# Substitutions in a minibinder against DNA topoisomerase IV

The target was DNA topoisomerase IV from Bacteroidota, possibly a single domain of the protein.

Target sequence: MKKLLILPLLLLLASCYNQERNCKDFKTGKFTFTQVIDSVQKTSTFERSENLQIETFEGKTDTASVRWVNDCECVLQKLNPKNMQEKKSISMRIVTTKKNTYTFEYSYVGEAKKEKGTVTKID

Starting binder sequence: QSIVEKIRNIIKKRPTLGFFNYLAFYLIKREIKEEAIEELEEEGDEEFEELSDEELELLIEKLMEELQ

The two are predicted to dock like this:
Amino acid sequence: MKKLLILPLLLLLASCYNQERNCKDFKTGKFTFTQVIDSVQKTSTFERSENLQIETFEGKTDTASVRWVNDCECVLQKLNPKNMQEKKSISMRIVTTKKNTYTFEYSYVGEAKKEKGTVTKID
Amino acid sequence: QSIVEKIRNIIKKRPTLGFFNYLAFYLIKREIKEEAIEELEEEGDEEFEELSDEELELLIEKLMEELQ
């Protein structure tokens, strides 16, 4: 009796830790990225296609290539980089998904320390 | 030259942050912070040495935003 009760409880805990991610819903579309800088919320927009990301901020457009290495990870690289900083590729990994949002980790390729962000799909 | 101006000059060495660079904002902030620590500790700047880690980060964030 006690062993049977323990087994169902353990299964419930495992279910909580194994939430399904739906990264494919975020492969393409229109998105917003929100950051808080100096206590002010800043929102940027971007559109992602199969292999390109077009970012718009204050009327300026910037374009990067997107290469998905699996369903949840991609590498971003600015098109026509003008200097060594812009040549650095960014690795991005979707960590959680919920409805029309995802959280992600990112760094320059080859760096261990990750930054985090949240993106909302708007179309 | 004030600490604000010294850090502003460090930031100005980098490209203007565009939206893609803005998405990577914290990666670039970290690089600027490390450069500021390396340069300004070597100089022995008293104003810089009085800044806490948190105050330095907020100053860098403010200056990065101004220079976008």

All structures and effects on binding described here came from computation rather than experiment.

## Helix 2 and the preceding loop

The substitution L27K, in helix 2 of the binder, was predicted to destabilize the complex relative to the starting design. L27 had rested against target Y106, S107 and Y108, whereas the lysine variant could not be placed reliably on the target. A charged side chain was probably a poor match for this largely aromatic patch. The starting sequence remained the working design.

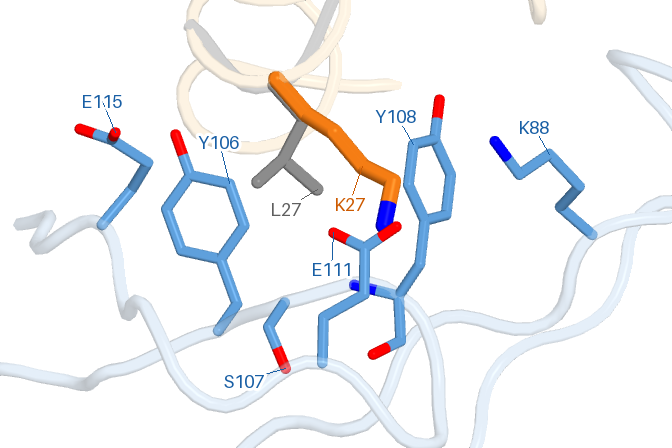
L27K overlaid on the earlier pose near target Y106, S107 and Y108, with the old side chain in gray, the new one in orange and target residues in blue. Each close-up shows one of several predicted models, with close polar atoms joined by dashes; some don't hold up in repeat predictions, and the text doesn't count them.

Combining F20E in the binder's loop with E31Y in helix 2 decreased predicted affinity. F20 had made a backbone hydrogen bond to target E55 and packed against E55, A64, L76, K78 and I90. Binder E31 had formed a salt bridge with target K88 and a hydrogen bond to Q85, although it also lay near the like charge of E111. The variant had no dependable pose. Either a charge in the partly nonpolar site of F20 or the loss of the salt bridge could have been responsible, and neither substitution was kept.

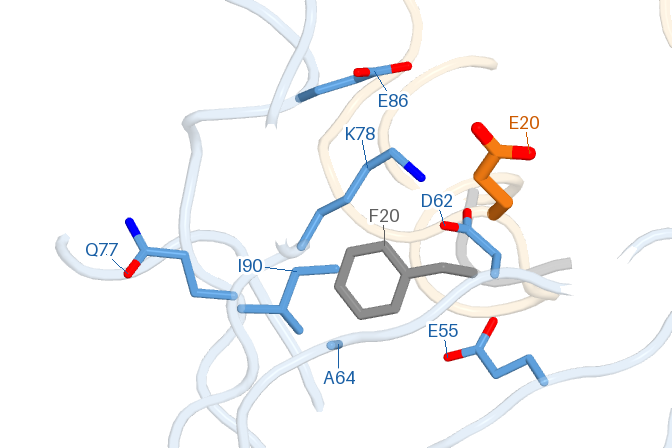
F20E superimposed on the earlier pose, with target E55, A64, K78 and I90.

## Helix 4 and the contact face of helix 2

E57D, in binder helix 4, was predicted to stabilize the complex. The substitution preserved the negative charge while shortening the side chain by one methylene group, and neither residue made a persistent contact with the target. Elsewhere, binder L23 gained packing against target I90, which may have helped, but contacts at position 57 did not explain the result. E57D was carried into the working design.

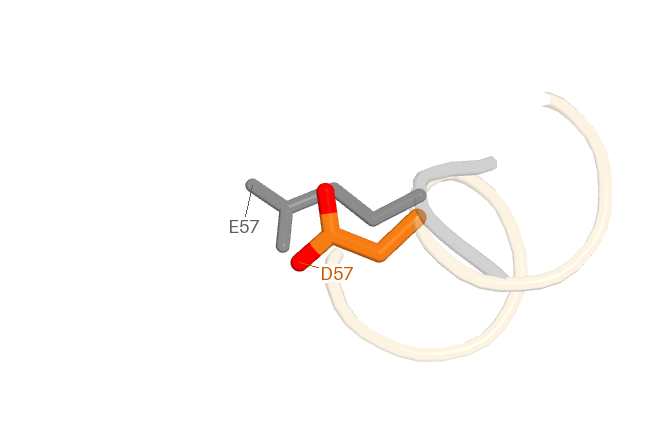
E57D in the binder, with no target residue near enough to be drawn.

Predicted affinity fell sharply with F20H and L27T together. In the working design, binder F20 lay against target A64, and binder L27 contacted target I90, Y106, S107, Y108 and E115. Both substitutions exchanged a hydrophobic side chain for a smaller, more polar one, and no reliable binding arrangement emerged. Reduced nonpolar packing was a plausible cause, though it could not be traced to either position. The pair was discarded.

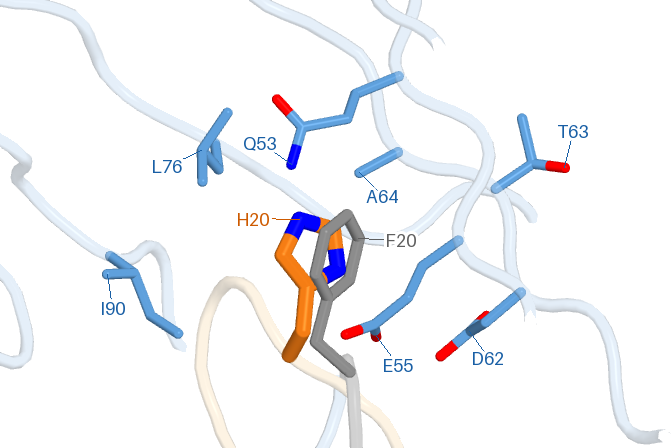
F20H laid over the earlier pose, near target E55, A64, L76 and I90.

The charge reversal E34R, in helix 2, was predicted to destabilize the complex strongly. Binder E34 had formed a salt bridge with target K113. The variant's placement was uncertain, but an arginine here would be expected to turn that attraction into repulsion. The working design kept E34.

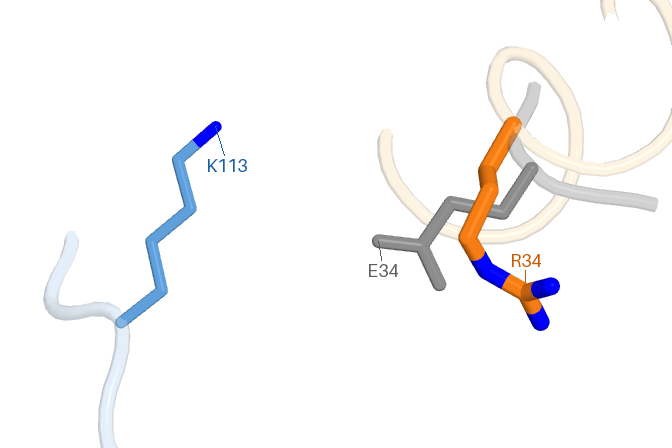
E34R beside target K113.

A design carrying L17V in the loop and L27Y in helix 2 showed a large decrease in predicted affinity. Binder L17 had only grazed target E86, while L27 had been seated on the patch around target Y106 and Y108. Tyrosine may have been too bulky or too polar for that site. However, the new contacts could not be established, and an effect of the branched valine on the loop could not be excluded. Both leucines were retained.

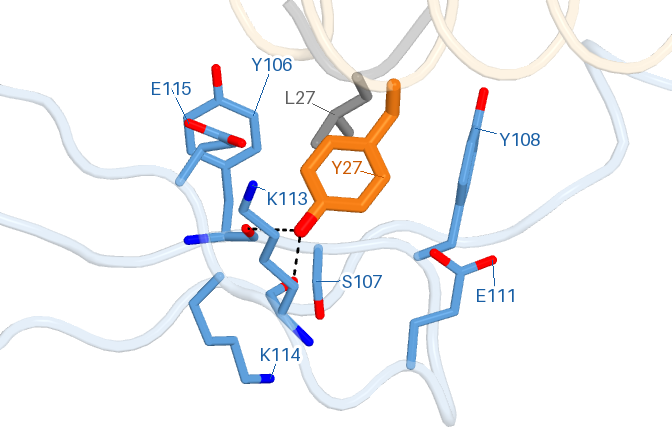
L27Y with target Y106, S107, Y108 and E115.

F25N alone greatly decreased predicted affinity and was not adopted. In helix 2, binder F25 had packed against target I37. The small, polar asparagine probably could not replace this hydrophobic contact, and the variant was not positioned on the target with any certainty.

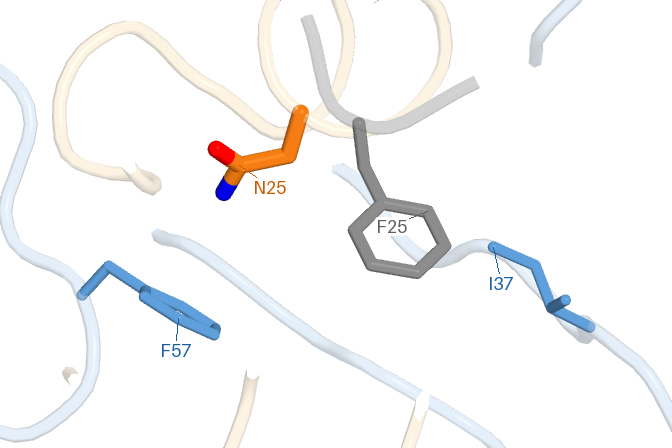
F25N with target I37 and F57.

Together, L27E in helix 2 and L58A in helix 4 were predicted to make the complex much less stable. Binder L58 had made only marginal contact with target D38, whereas L27 had lain against target I90, the Y106 to Y108 stretch and E115. No trustworthy pose was obtained. A carboxylate at position 27 would sacrifice hydrophobic packing and could repel target E115, but this design did not separate that effect from the truncation of L58. The working design was unchanged.

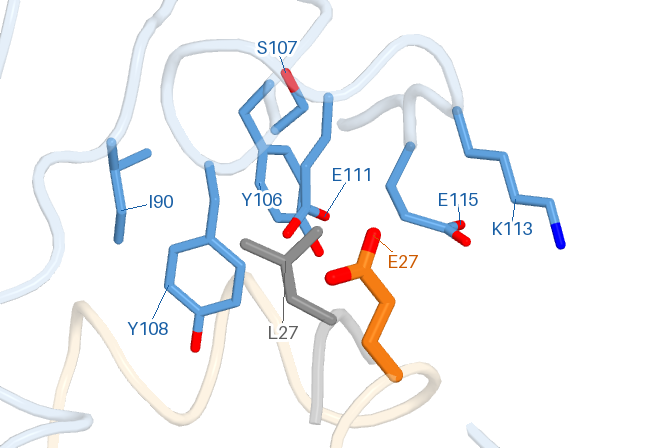
L27E among target I90, Y106, Y108 and E115.

## The loop and adjoining helical surfaces

R14L, in the binder's loop, lowered predicted affinity. R14 had hydrogen bonded to target Q85, while leucine made no lasting contact, and packing between binder P15 and target N83 also disappeared. This polar edge of the target appeared to suit a long hydrogen bond donor better than a nonpolar side chain, and R14 stayed.

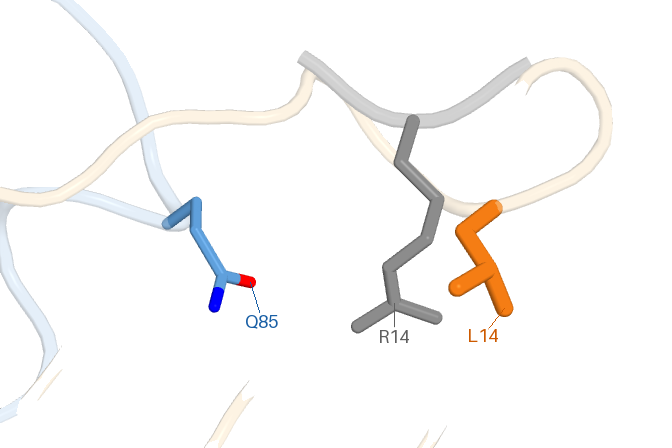
R14L next to target Q85.

Y22A in helix 2, combined with E61A in helix 4, raised predicted affinity substantially. Binder Y22 had packed against target F33, I37, S44 and F57, with a backbone hydrogen bond to Q35. In the variant the binder shifted, and A22 lay against target F33 and F57 while its backbone bonded to E55. Binder A61 packed against target V40, replacing the hydrogen bond from E61 to the backbone of target D38.

The loop's contacts changed as well. Binder F19 reached target F57, binder N21 hydrogen bonded to target E55, and binder T16 took over from P15 against target N83. The smaller side chains may have let the binder settle into a better fit, although their individual contributions were not resolved. Both joined E57D in the working design.

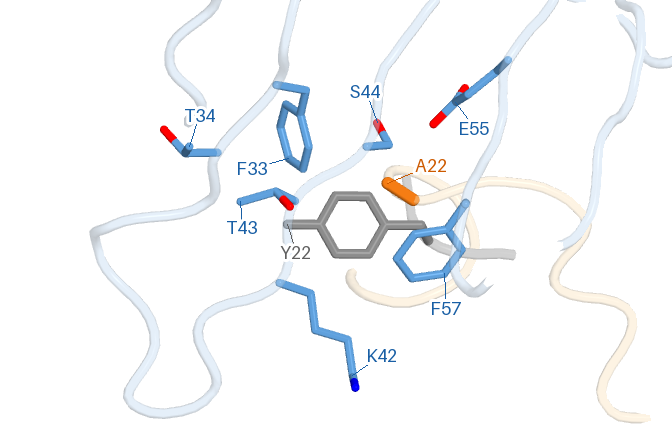
Y22A with target F33, S44, E55 and F57.

The loop substitution F20D was predicted to destabilize the complex severely. Binder F20 now packed against target D62, K78 and I90. With aspartate, the pose shifted, the residue contacted target K60 instead, and binder T16 lost its packing on target N83. A short acidic side chain probably could not cover the nonpolar surface offered by target I90 and the K78 side chain, and may have been repelled by D62. F20 was retained.

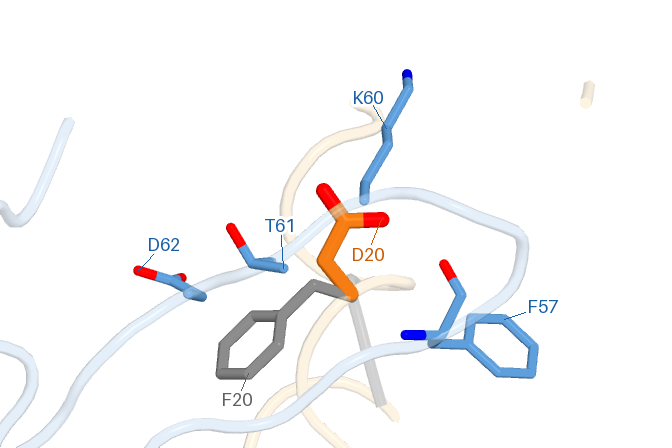
F20D with the earlier binder overlaid on the new pose, near target F57, K60 and D62.

Pairing L27A with E34D, both in helix 2, caused a steep drop in predicted affinity. Alanine removed most of the side chain that had met the patch around target I90 and Y106. Aspartate kept the charge of binder E34 but may have been too short to pair as well with target K113. The modelled complex was too uncertain to distinguish these explanations, and neither substitution was carried forward.

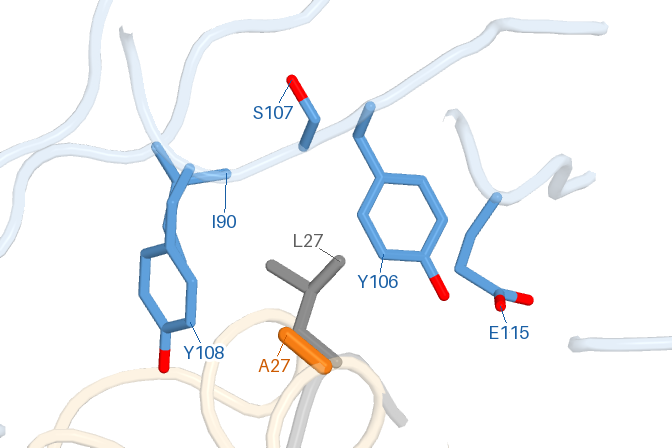
L27A superimposed on the earlier pose, with target I90, Y106, S107, Y108 and E115.

Predicted affinity also decreased markedly with N21V in the loop and L58N in helix 4. Binder V21 still touched target E55 but lacked the hydrogen bond made by asparagine. Binder L58 had only brushed target S39 and V40, whereas N58 packed against target I37 and D38 and hydrogen bonded to D38.

Elsewhere, binder T16, F19 and F25 lost their packing on target N83, F57 and V40, respectively, and binder E54 came near the like charge of target D38. These changes apparently outweighed the new contacts of N58, and the pair was set aside.

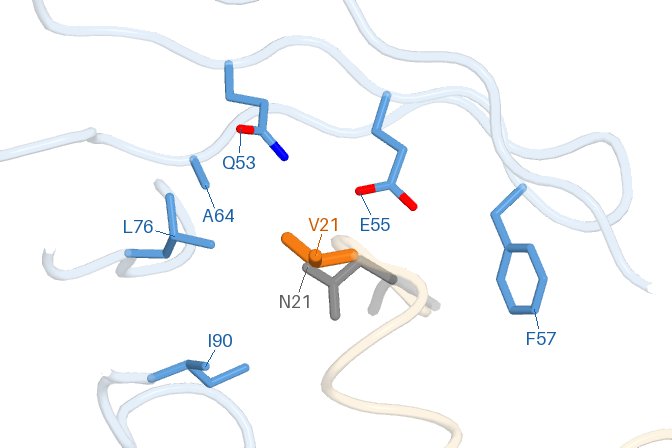
N21V with target Q53, E55 and F57.

F20K in the loop, together with L23D in helix 2, was predicted to destabilize the complex greatly. Binder L23 had occupied a hydrophobic site formed by target F33, I90, F104 and Y106, and binder F20 had also leaned on I90. The variant could not be placed dependably. Burying charged groups on this surface would probably be costly, though the share due to each substitution was unknown. Neither was kept.

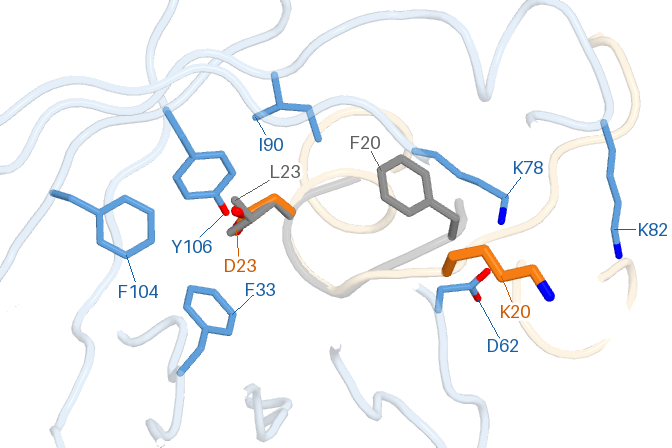
L23D and F20K laid over the earlier pose, with target F33, D62, K78, I90, F104 and Y106.

## Helical positions near target D38 and E115

D57H, in helix 4, decreased predicted affinity. Binder D57 had packed against target S39, close to the like charge of D38. Histidine removed that pairing and both packed against and hydrogen bonded to D38. However, binder K29 lost its salt bridge to target D38, and binder D53 now lay near that same acidic residue. Binder Y26 also exchanged its packing on target D38 for contact with I37 and a hydrogen bond to the Q35 backbone. The local gain may thus have been outweighed by poorer charge pairing nearby. D57 remained in the working design.

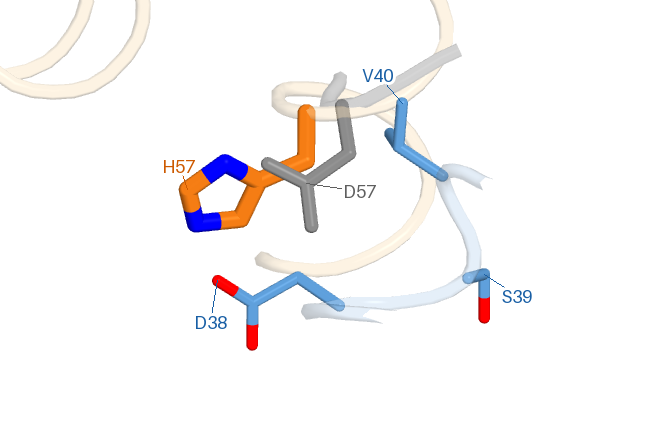
D57H beside target D38, S39 and V40.

L27E on its own was predicted to destabilize the complex strongly and was rejected. Leucine had contacted target I90, Y106, S107, Y108 and E115, while the glutamate variant had no well-defined pose. In this background, the large predicted loss therefore did not require L58A. Since lysine had also been unfavorable, the site seemed to prefer a hydrophobic side chain to either charge.

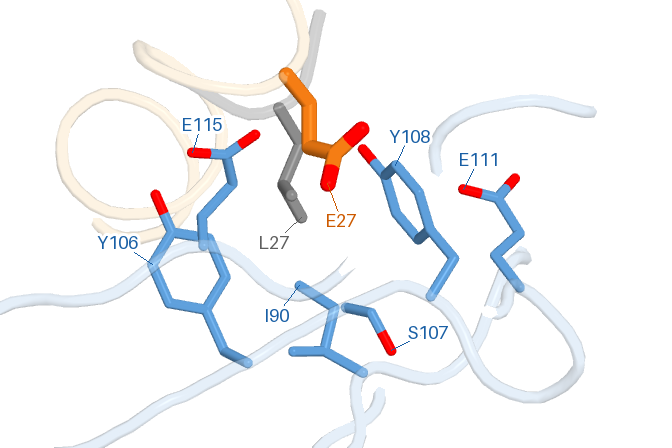
L27E overlaid on the earlier pose, near target I90, Y106, Y108, E111 and E115.

Two helix 2 substitutions, F25L and R30E, jointly produced a large decrease in predicted affinity. Binder F25 had spanned target V40, K42 and F57, of which leucine reached only F57. Binder R30 had formed a salt bridge with target E115 and hydrogen bonds to the backbone of K113 and K114. Glutamate lost these interactions and placed a negative charge near E115.

Among other rearrangements, binder Y26 gave up packing on target F33 and D38 and gained it on E115. Charge repulsion and reduced packing were both plausible causes, and the working design kept F25 and R30.

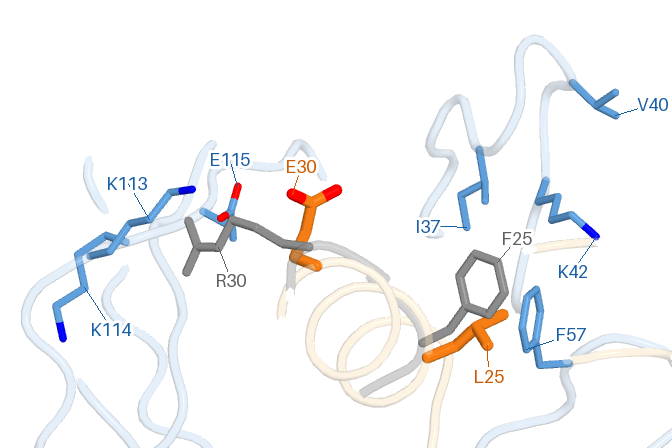
R30E and F25L with target V40, K42, F57, K113, K114 and E115.

## The interface as a whole

The best design overall carried Y22A, E57D and E61A, and its predicted affinity was much higher than that of the starting design. Its interface was modelled with confidence.

Final binder sequence: QSIVEKIRNIIKKRPTLGFFNALAFYLIKREIKEEAIEELEEEGDEEFEELSDEELDLLIAKLMEELQ

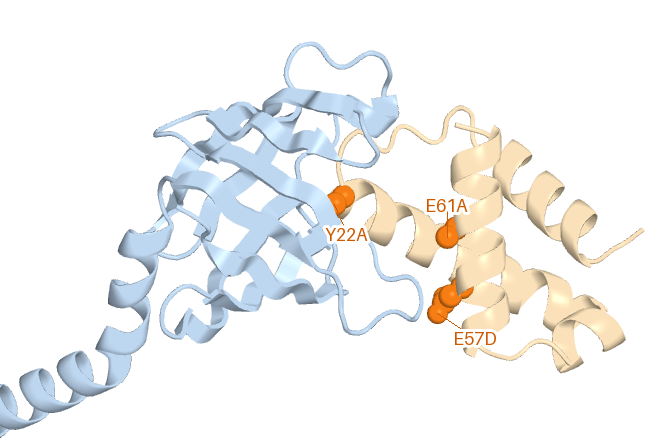
The final complex, with the target in pale blue, the binder in pale orange and the side chains changed by Y22A, E57D and E61A as orange spheres.

The predictions favored a hydrophobic contact surface built from helix 2 and the preceding loop. Binder F20 covered target K78 and I90, binder L23 sat among target F33, I90, F104 and Y106, and binder L27 lay along target Y106 to Y108. The aromatic binder residues F25 and Y26 both engaged target V40 and K42. Single substitutions supported phenylalanine at positions 20 and 25 and leucine at 27, whereas L23 was changed only in a pair and Y26 was never varied.

Around this surface, the predictions favored complementary polar groups. Binder R14 donated a hydrogen bond to target Q85, and binder E34 paired with target K113, each supported by a single substitution. Binder N21, R30 and E31 met target E55, E115 and K88, respectively, although their value was inferred only from contacts and paired substitutions. Alanines at binder positions 22 and 61 were favored as a pair, and aspartate at 57 was preferred to glutamate or histidine for reasons the contacts did not fully explain.

The predictions argued against charged or small polar residues on the hydrophobic surface, against reversing charges that face target K113 or E115, and against adding a local hydrogen bond at the expense of packing or salt bridges elsewhere.